How does a small helical protein hold on to a surface where oily side chains lie among charged groups and exposed backbone? Covering the oily parts is favorable, but each polar group that loses its water needs a new partner. That is the problem posed by this target, an ABC transporter domain-containing protein from Bacillota.

Target sequence: MIHISSVTKRIKKQIILSNVSLCMEGIYGLVGPNGAGKTTLMKILAGLTPMNDGQVAIDGQSCTKGKYVKAPERIGYLPQDFMVYPNITVEEALDHLALLQGMMDKHKRHAAVAEAIQKVNLNGHETKKMSELSGGMRRRVGIAHLLTRKPSILLFDEPTAGLDIEERIRFRHLLKQLGSEHTIVISSHIVEDIEFLCTKIGILKQGQVLFEGTPSELKSCAEGFVWEYCIHPEELDDLIAAREVVQLLEEEDGIHARVFSQNEETGGRRVKPRLIDGYLAVVRRGGSR

Starting binder, 84 residues: DDEEIVEEIMEELEEALEEAEEEQKENGDDDEFDWEEIEKAFKKAKKKAKKMKNKEFREFFLYFLEKHPGLMLYLIVQRYYQKQ

Backbone model:
């Protein structure tokens, strides 16, 4: 469990994070538009950049020393652009990464690498070159690298970016398996990627916390406001001009439009909100002020 | 051997990080790390890494120093704070 209390970050007088307070637990989704401050917060937690003010505690223990979080043994951070030398095998890459992290005992290092490979379901791929791996398999090598140090907390910066549908499904299953032993924080600008994975969600916009709660609580932010229409294509411009459109989907029977409205909508039907509806309600309506 | 060369390099990089952190405290709250000190240490590390005998391991290490200094910095930060 990570307690973030009133964290502020400025870079050359520009405020990147403003008085951010969050409680990250379970499998936690940090969501928001690009430029919201998500990567900056992740780097602060990883100890890679200082905060200007605030405190961080992990499992009830303060980890703030001066302006830095100093708990890297408890935290594994996988950056979005993780890459290693392509002309090396999976097991060689993990061995060398573990050595760079100070695991000098060869027998303990080899055992840790073998265990990490097994935990990310890469058994049988140990001798494959890094260049031969899919993007999803490369992500699993990056995760295995973190696991060799047995952290209690895993931070993943945009981990589903660039993955196809099958790779996303396998990645989600891996994270659920790891979630029994780790607190996991995932940043994303795509809300649908976290709906079935995360048990708690924090929303950032322009360096400010707009929401923190469960997926059910986020959906409730749009309760009673979501309507669905089926319209002809010639009606589309009029609908967009008259309503706040959340989603458009072209089907064989017409255009299916989801809109926000507090008023009774003739010609449409009120529908139960989805996570994306709750997200948009918060980001578009709650975050402007 | 090559593992000893790596350990020497990583210790020198950790010392450069410590010096950069101390300079950041002296310069005030809004300053980032002094990356010039760390860049100088990376140049020394590259020179020492070229003396490694195992070609595959040498190329792996040089790859990080030349192509992914940010990932290398992350590994150094983890090592340095591990000792605290």

The structures and binding effects are all computed rather than measured, and may be mistaken. Each mutant changes the template, meaning the best binder so far, and is compared with it.

## Mutant 1: E3I and D30N

Q: Are E3I and D30N together predicted to strengthen binding to the target?

A: No, predicted binding stays about the same. In the binder's first helix, E3 rests against target L99 and forms a salt bridge with R109, whereas isoleucine only grazes target M104. In the binder's loop, N30 loses the hydrogen bond that D30 makes to target N52. New hydrogen bonds from binder H68 and Y74 to the target backbone may offset the losses. Neither change is kept.

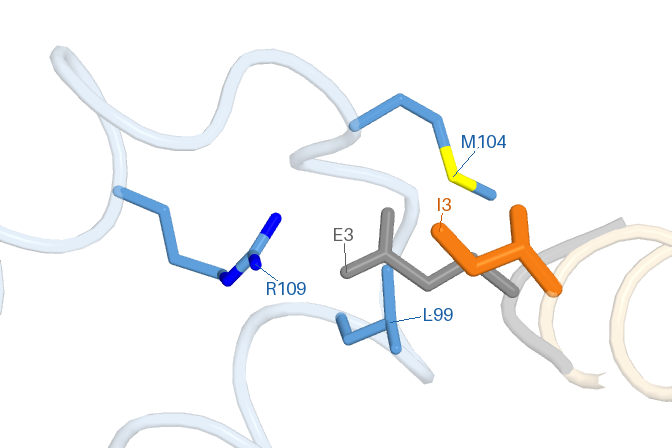
E3I, with the old side chain in gray, the new one in orange, and target L99, M104 and R109 in blue. Here and below, any dashes link polar atoms that lie close in one sampled model; some don't hold up in repeat predictions, and the text doesn't count them.

## Mutant 2: D29E and F33A

Q: True or false: D29E with F33A weakens predicted binding.

A: False; predicted binding barely shifts. Both changes sit in a binder loop. Position 29 trades a salt bridge with target K67 for a backbone hydrogen bond, and alanine at 33 gives up most of the ring's contact with target Y68. These loop contacts seem to contribute little, and the template stands.

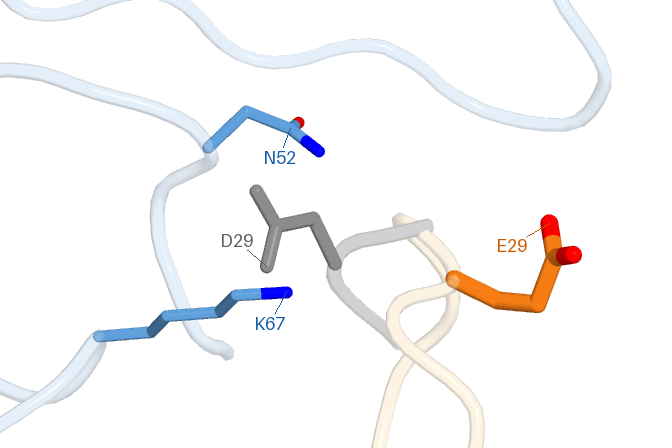
D29E beside target N52 and K67.

## Mutant 3: E56L and F60L

Q: What is your verdict on E56L with F60L: a help, a hindrance, or neither for predicted binding?

A: A predicted hindrance. In the binder's third helix, F60 lies against target Y85, I88, H96, L97 and L100, while the smaller leucine reaches only I88 and H96. Replacing binder E56 removes a like charge near target E92, but also a hydrogen bond to H96 and contact with I88. Poorer filling of this largely hydrophobic patch is a plausible cause, though either change could be responsible. Both are dropped.

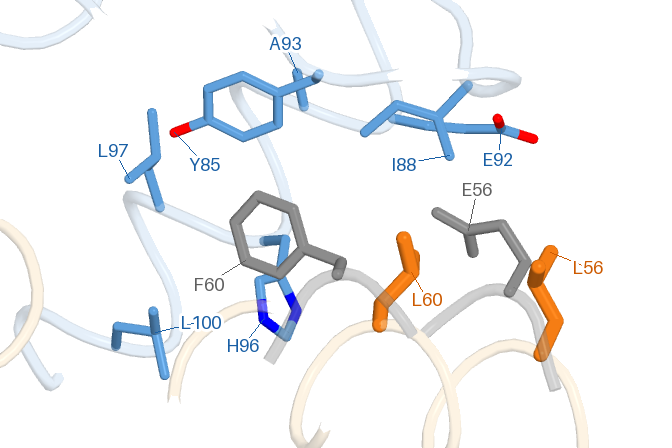
F60L and E56L among target Y85, I88, E92, H96, L97 and L100.

## Mutant 4: V77A

Q: Does V77A strengthen binding in the model?

A: No, modelled binding is about the same. V77, in the binder's fourth helix, touches target L48, and alanine makes no lasting contact. Binder Y74 also covers that leucine, which may make the valine dispensable. The template keeps V77.

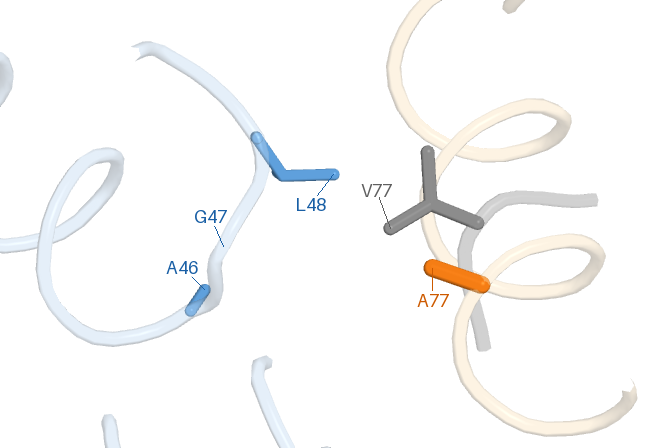
V77A near target A46, G47 and L48.

## Mutant 5: H68Q

Q: True or false: H68Q is expected to make a weaker binder.

A: False, it is predicted to make a stronger one. H68, in the loop between the binder's third and fourth helices, leans on target M83. Glutamine preserves that contact and adds a hydrogen bond to the backbone of target D81. Its flexible amide probably meets the backbone more easily than the histidine ring can. Elsewhere, binder L73 gains contact with target L48 and binder Y74 bonds to the backbone of target I75, while binder M10 leaves target L100. H68Q enters the template.

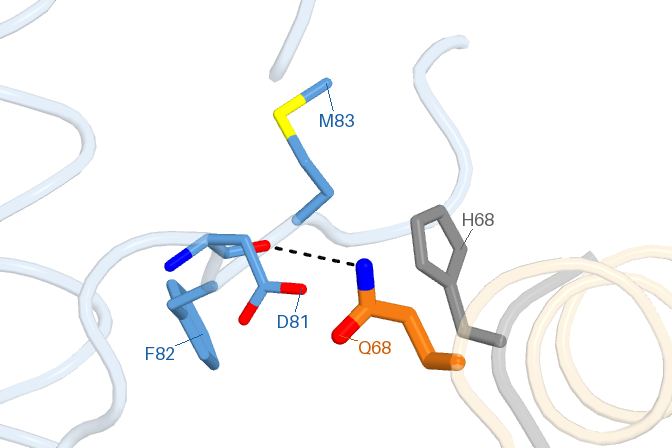
H68Q beside target D81, F82 and M83.

## Mutant 6: D30K

Q: Is D30K a help, a hindrance, or neither for computed binding?

A: Neither, really, as computed. In the current template, binder loop residue D30 forms a salt bridge with target R10 and a hydrogen bond with N52. Lysine reverses the charge and holds neither partner. Water may compete well enough for these groups that the pairings are worth little. D30 stays.

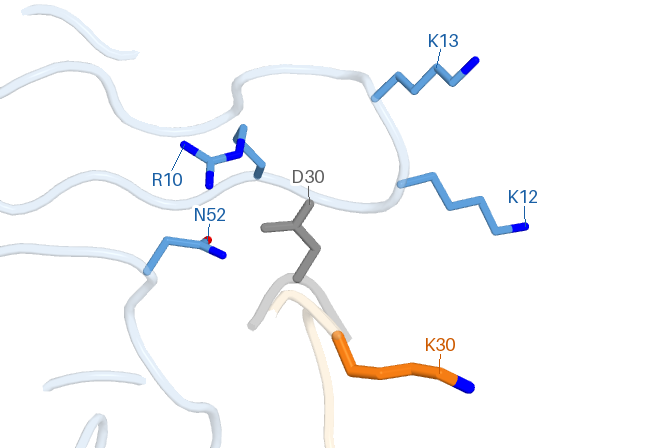
D30K with target R10, K12, K13 and N52.

## Mutant 7: Q78T

Q: Should we expect Q78T to strengthen binding?

A: No, predicted binding remains roughly level. From the binder's fourth helix, Q78 hydrogen-bonds to target Q101 and to the backbone of P72 and I75. The shorter threonine loses those bonds but still touches target P72, as binder Q82 now does too. Perhaps the bonds only just repay the cost of shedding water. The change is set aside.

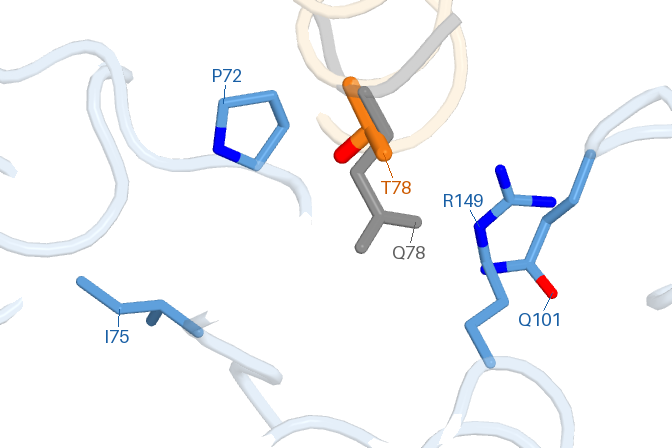
Q78T among target P72, I75, Q101 and R149.

## Mutant 8: D29L

Q: True or false: D29L lowers the predicted affinity.

A: False; predicted affinity hardly moves. In this template, binder D29 has a backbone hydrogen bond with target N52, and leucine finds no regular partner. As with the earlier glutamate, the loop seems indifferent to the substitution. The template is unchanged.

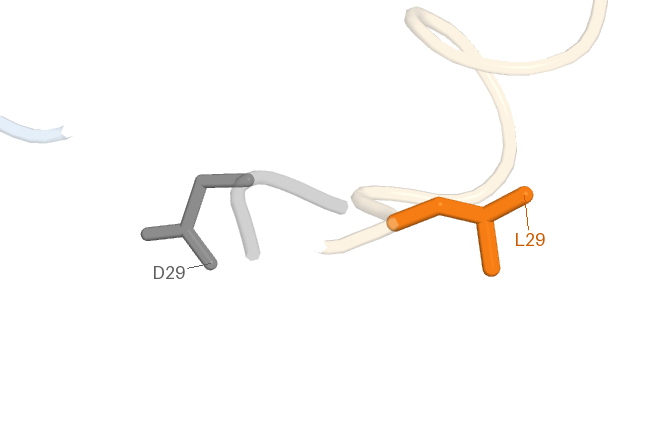
D29L, with the old binder laid onto the new pose and no target residue near enough to draw.

## Mutant 9: E59Q

Q: How would you judge E59Q for predicted binding: help, hindrance, or neither?

A: Neither, by the prediction. Glutamate and glutamine at this position in the binder's third helix both lie against target Y85. They are similar in size, so the contact probably depends on shape more than charge. E59 is retained.

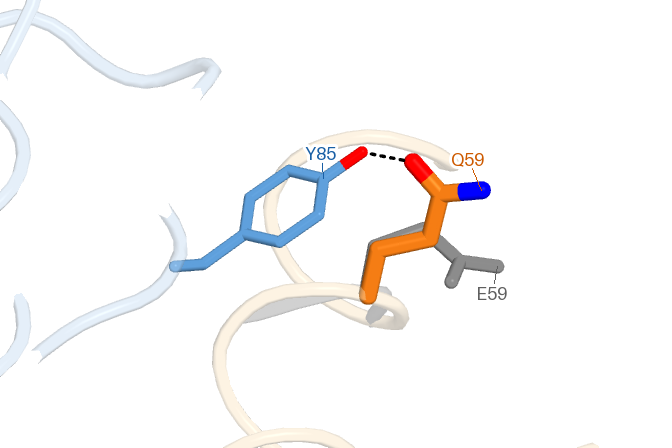
E59Q next to target Y85.

## Mutant 10: F60V and Y63H

Q: Do F60V and Y63H together strengthen modelled binding?

A: No, modelled binding gets far weaker. In the binder's third helix, valine at 60 loses the phenylalanine's contacts with target V84, Y85, I88 and L97, touching only H96, L99 and L100. Binder Y63 spans target V84, Y85 and P86, but histidine keeps just Y85. The whole binder shifts, and its E3 parts from target L99 and R109. The large rings likely help seat the helix, although the effects of the two changes cannot be separated. Both are discarded.

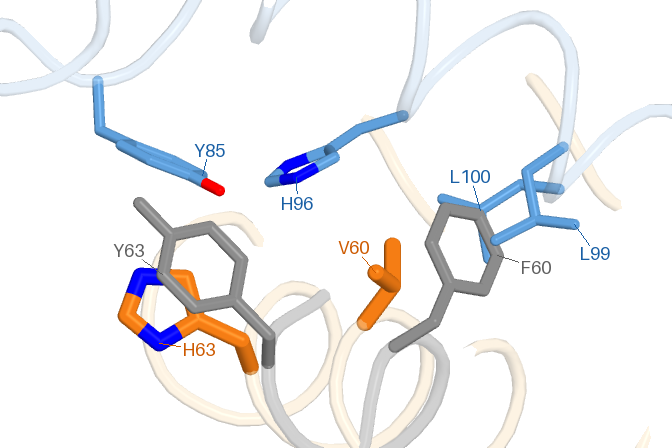
F60V and Y63H with target Y85, H96, L99 and L100, the old binder laid onto the new pose.

## Mutant 11: Q68W

Q: True or false: Q68W is predicted to weaken binding.

A: True, predicted binding becomes much weaker. Tryptophan in this binder loop presses against target D81 and F82, but forfeits glutamine's hydrogen bond to the D81 backbone and its contact with M83. Binder E56 also loses packing against target H96, and binder Q78 its bond to target Q101. With histidine and tryptophan both trailing glutamine, the spot appears to prefer a slim, flexible hydrogen-bonding group to a ring. Q68 stays.

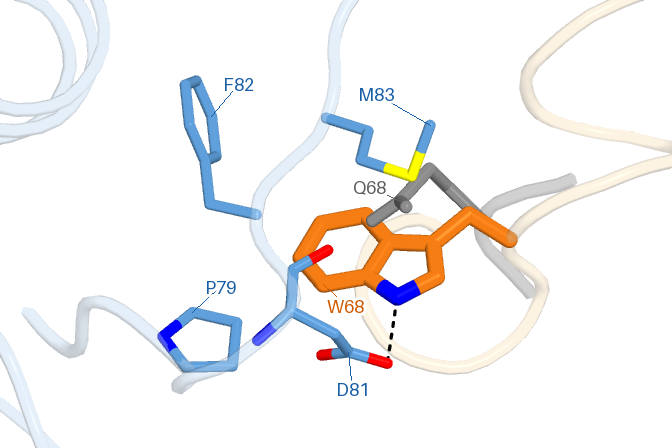
Q68W beside target P79, D81, F82 and M83.

## Mutant 12: E7V

Q: Would you expect E7V to help binding, hinder it, or do neither?

A: Neither is the prediction. E7, in the binder's first helix, lies along target M104, which the shorter valine only brushes. A salt bridge appears between binder D31 and target K9, so the loss may be either minor or compensated. The template keeps E7.

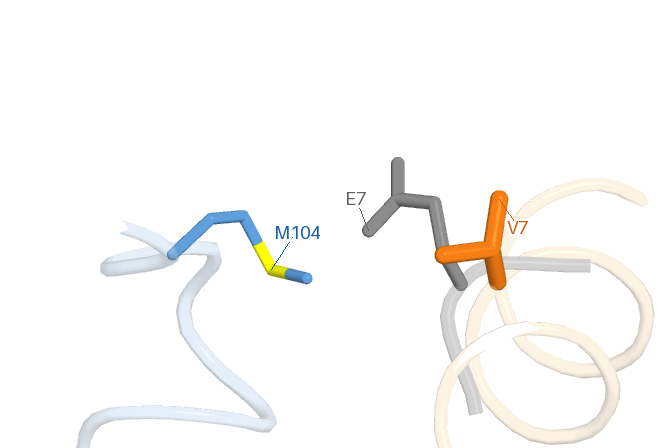
E7V near target M104.

## Mutant 13: F57L

Q: Does F57L strengthen computed binding?

A: Yes, computed binding is stronger. In the binder's third helix, leucine touches target H96 and L99 just as phenylalanine does, so its own contacts do not explain the gain. However, binder V6 now meets target L99, and binder M10 meets target L100. One reading is that the smaller side chain lets the first helix settle onto these leucines. F57L joins H68Q in the template.

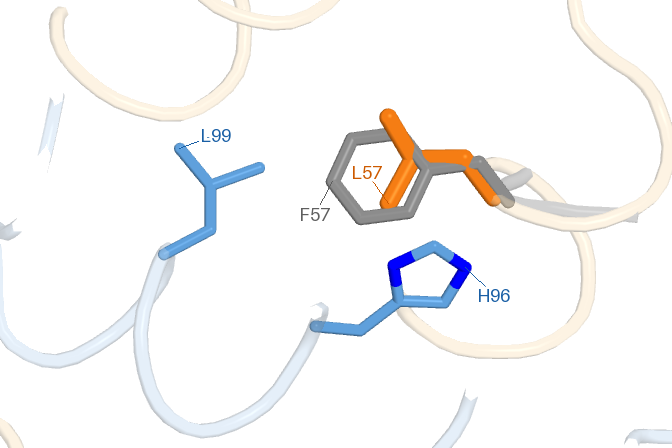
F57L with target H96 and L99.

## Mutant 14: L71Y and L73Y

Q: True or false: L71Y with L73Y gives a weaker binder in the model.

A: False, the modelled binder is stronger. Both changes are in its fourth helix. L71 touches only target F82, while tyrosine also reaches P79 and H145 and hydrogen-bonds to that histidine. Binder position 73 contacts target L48 before and after. Binder F64 and Q68 also gain contact with target F82, although binder E21 loses its salt bridge to target K70. A ring tipped with a hydroxyl seems well suited to the mixed surface around Y71, but neither change is tested alone. Both are carried forward.

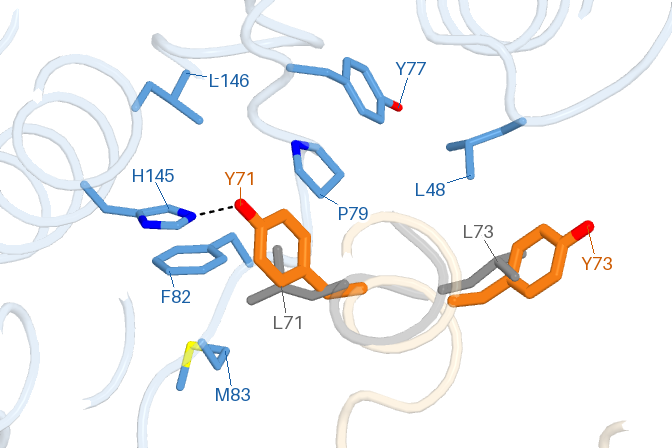
L71Y and L73Y among target L48, Y77, P79, F82, M83, H145 and L146.

## Mutant 15: F33V

Q: What is your verdict on F33V for predicted binding: help, hindrance, or neither?

A: Neither, really, in the prediction. In this template, binder loop residue F33 has no persistent contact with the target, and valine merely skims target Y68. Binder E32 slips away from target K12 at no apparent cost. The change is not adopted.

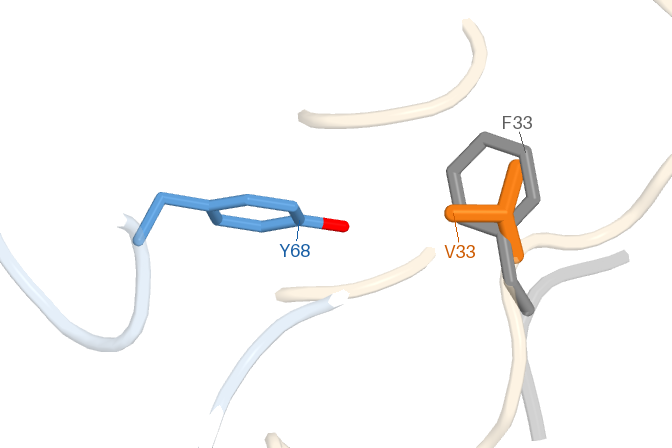
F33V near target Y68.

## Mutant 16: Y63F

Q: Is Y63F predicted to strengthen binding?

A: No, predicted binding stays much as it is. With or without its hydroxyl, this ring in the binder's third helix covers target M83, V84, Y85 and P86, suggesting that the ring does the work. Binder Q68 loses contact with target F82 without evident penalty. Y63 remains.

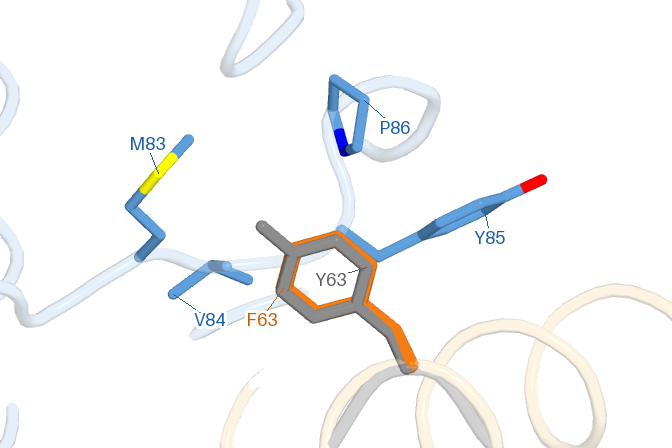
Y63F against target M83, V84, Y85 and P86.

## Mutant 17: E7D

Q: True or false: E7D weakens computed binding.

A: False; computed binding scarcely differs. Aspartate is shorter, but preserves both the charge and the contact between the binder's first helix and target M104. Binder Q68 again loses touch with target F82. The template stands.

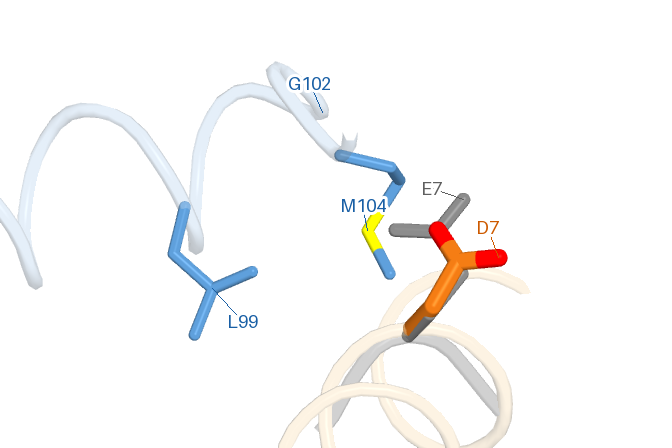
E7D with target L99, G102 and M104.

## What the target wants

The best design is mutant 14, which carries F57L, H68Q, L71Y and L73Y. It is predicted to bind far better than the starting binder, and its interface is modelled with confidence.

Final sequence: DDEEIVEEIMEELEEALEEAEEEQKENGDDDEFDWEEIEKAFKKAKKKAKKMKNKELREFFLYFLEKQPGYMYYLIVQRYYQKQ

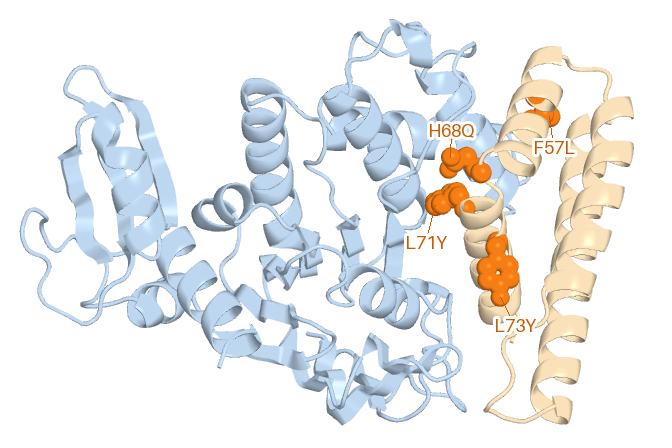
The final complex, with the target in pale blue, the binder in pale orange, and side chains that differ from the start as orange spheres.

The predictions favor an interface carried by the binder's third and fourth helices and the loop joining them. Large aromatic rings suit binder positions 60 and 63, which between them cover target M83 to P86, I88, H96, L97 and L100; phenylalanine serves as well as tyrosine at 63. Leucine is preferred to phenylalanine at binder position 57, and glutamine is favored at 68, where it bonds to the backbone of target D81. Tyrosines at binder positions 71 and 73 are favored as a pair, reaching target H145 and L48 respectively.

The substitutions tried at binder positions 3, 7, 29, 30, 33, 59, 77 and 78 make little predicted difference, even when salt bridges or hydrogen bonds disappear. What the predictions advise against is bulky tryptophan at binder position 68, and a smaller side chain at 60 combined with either E56L or Y63H.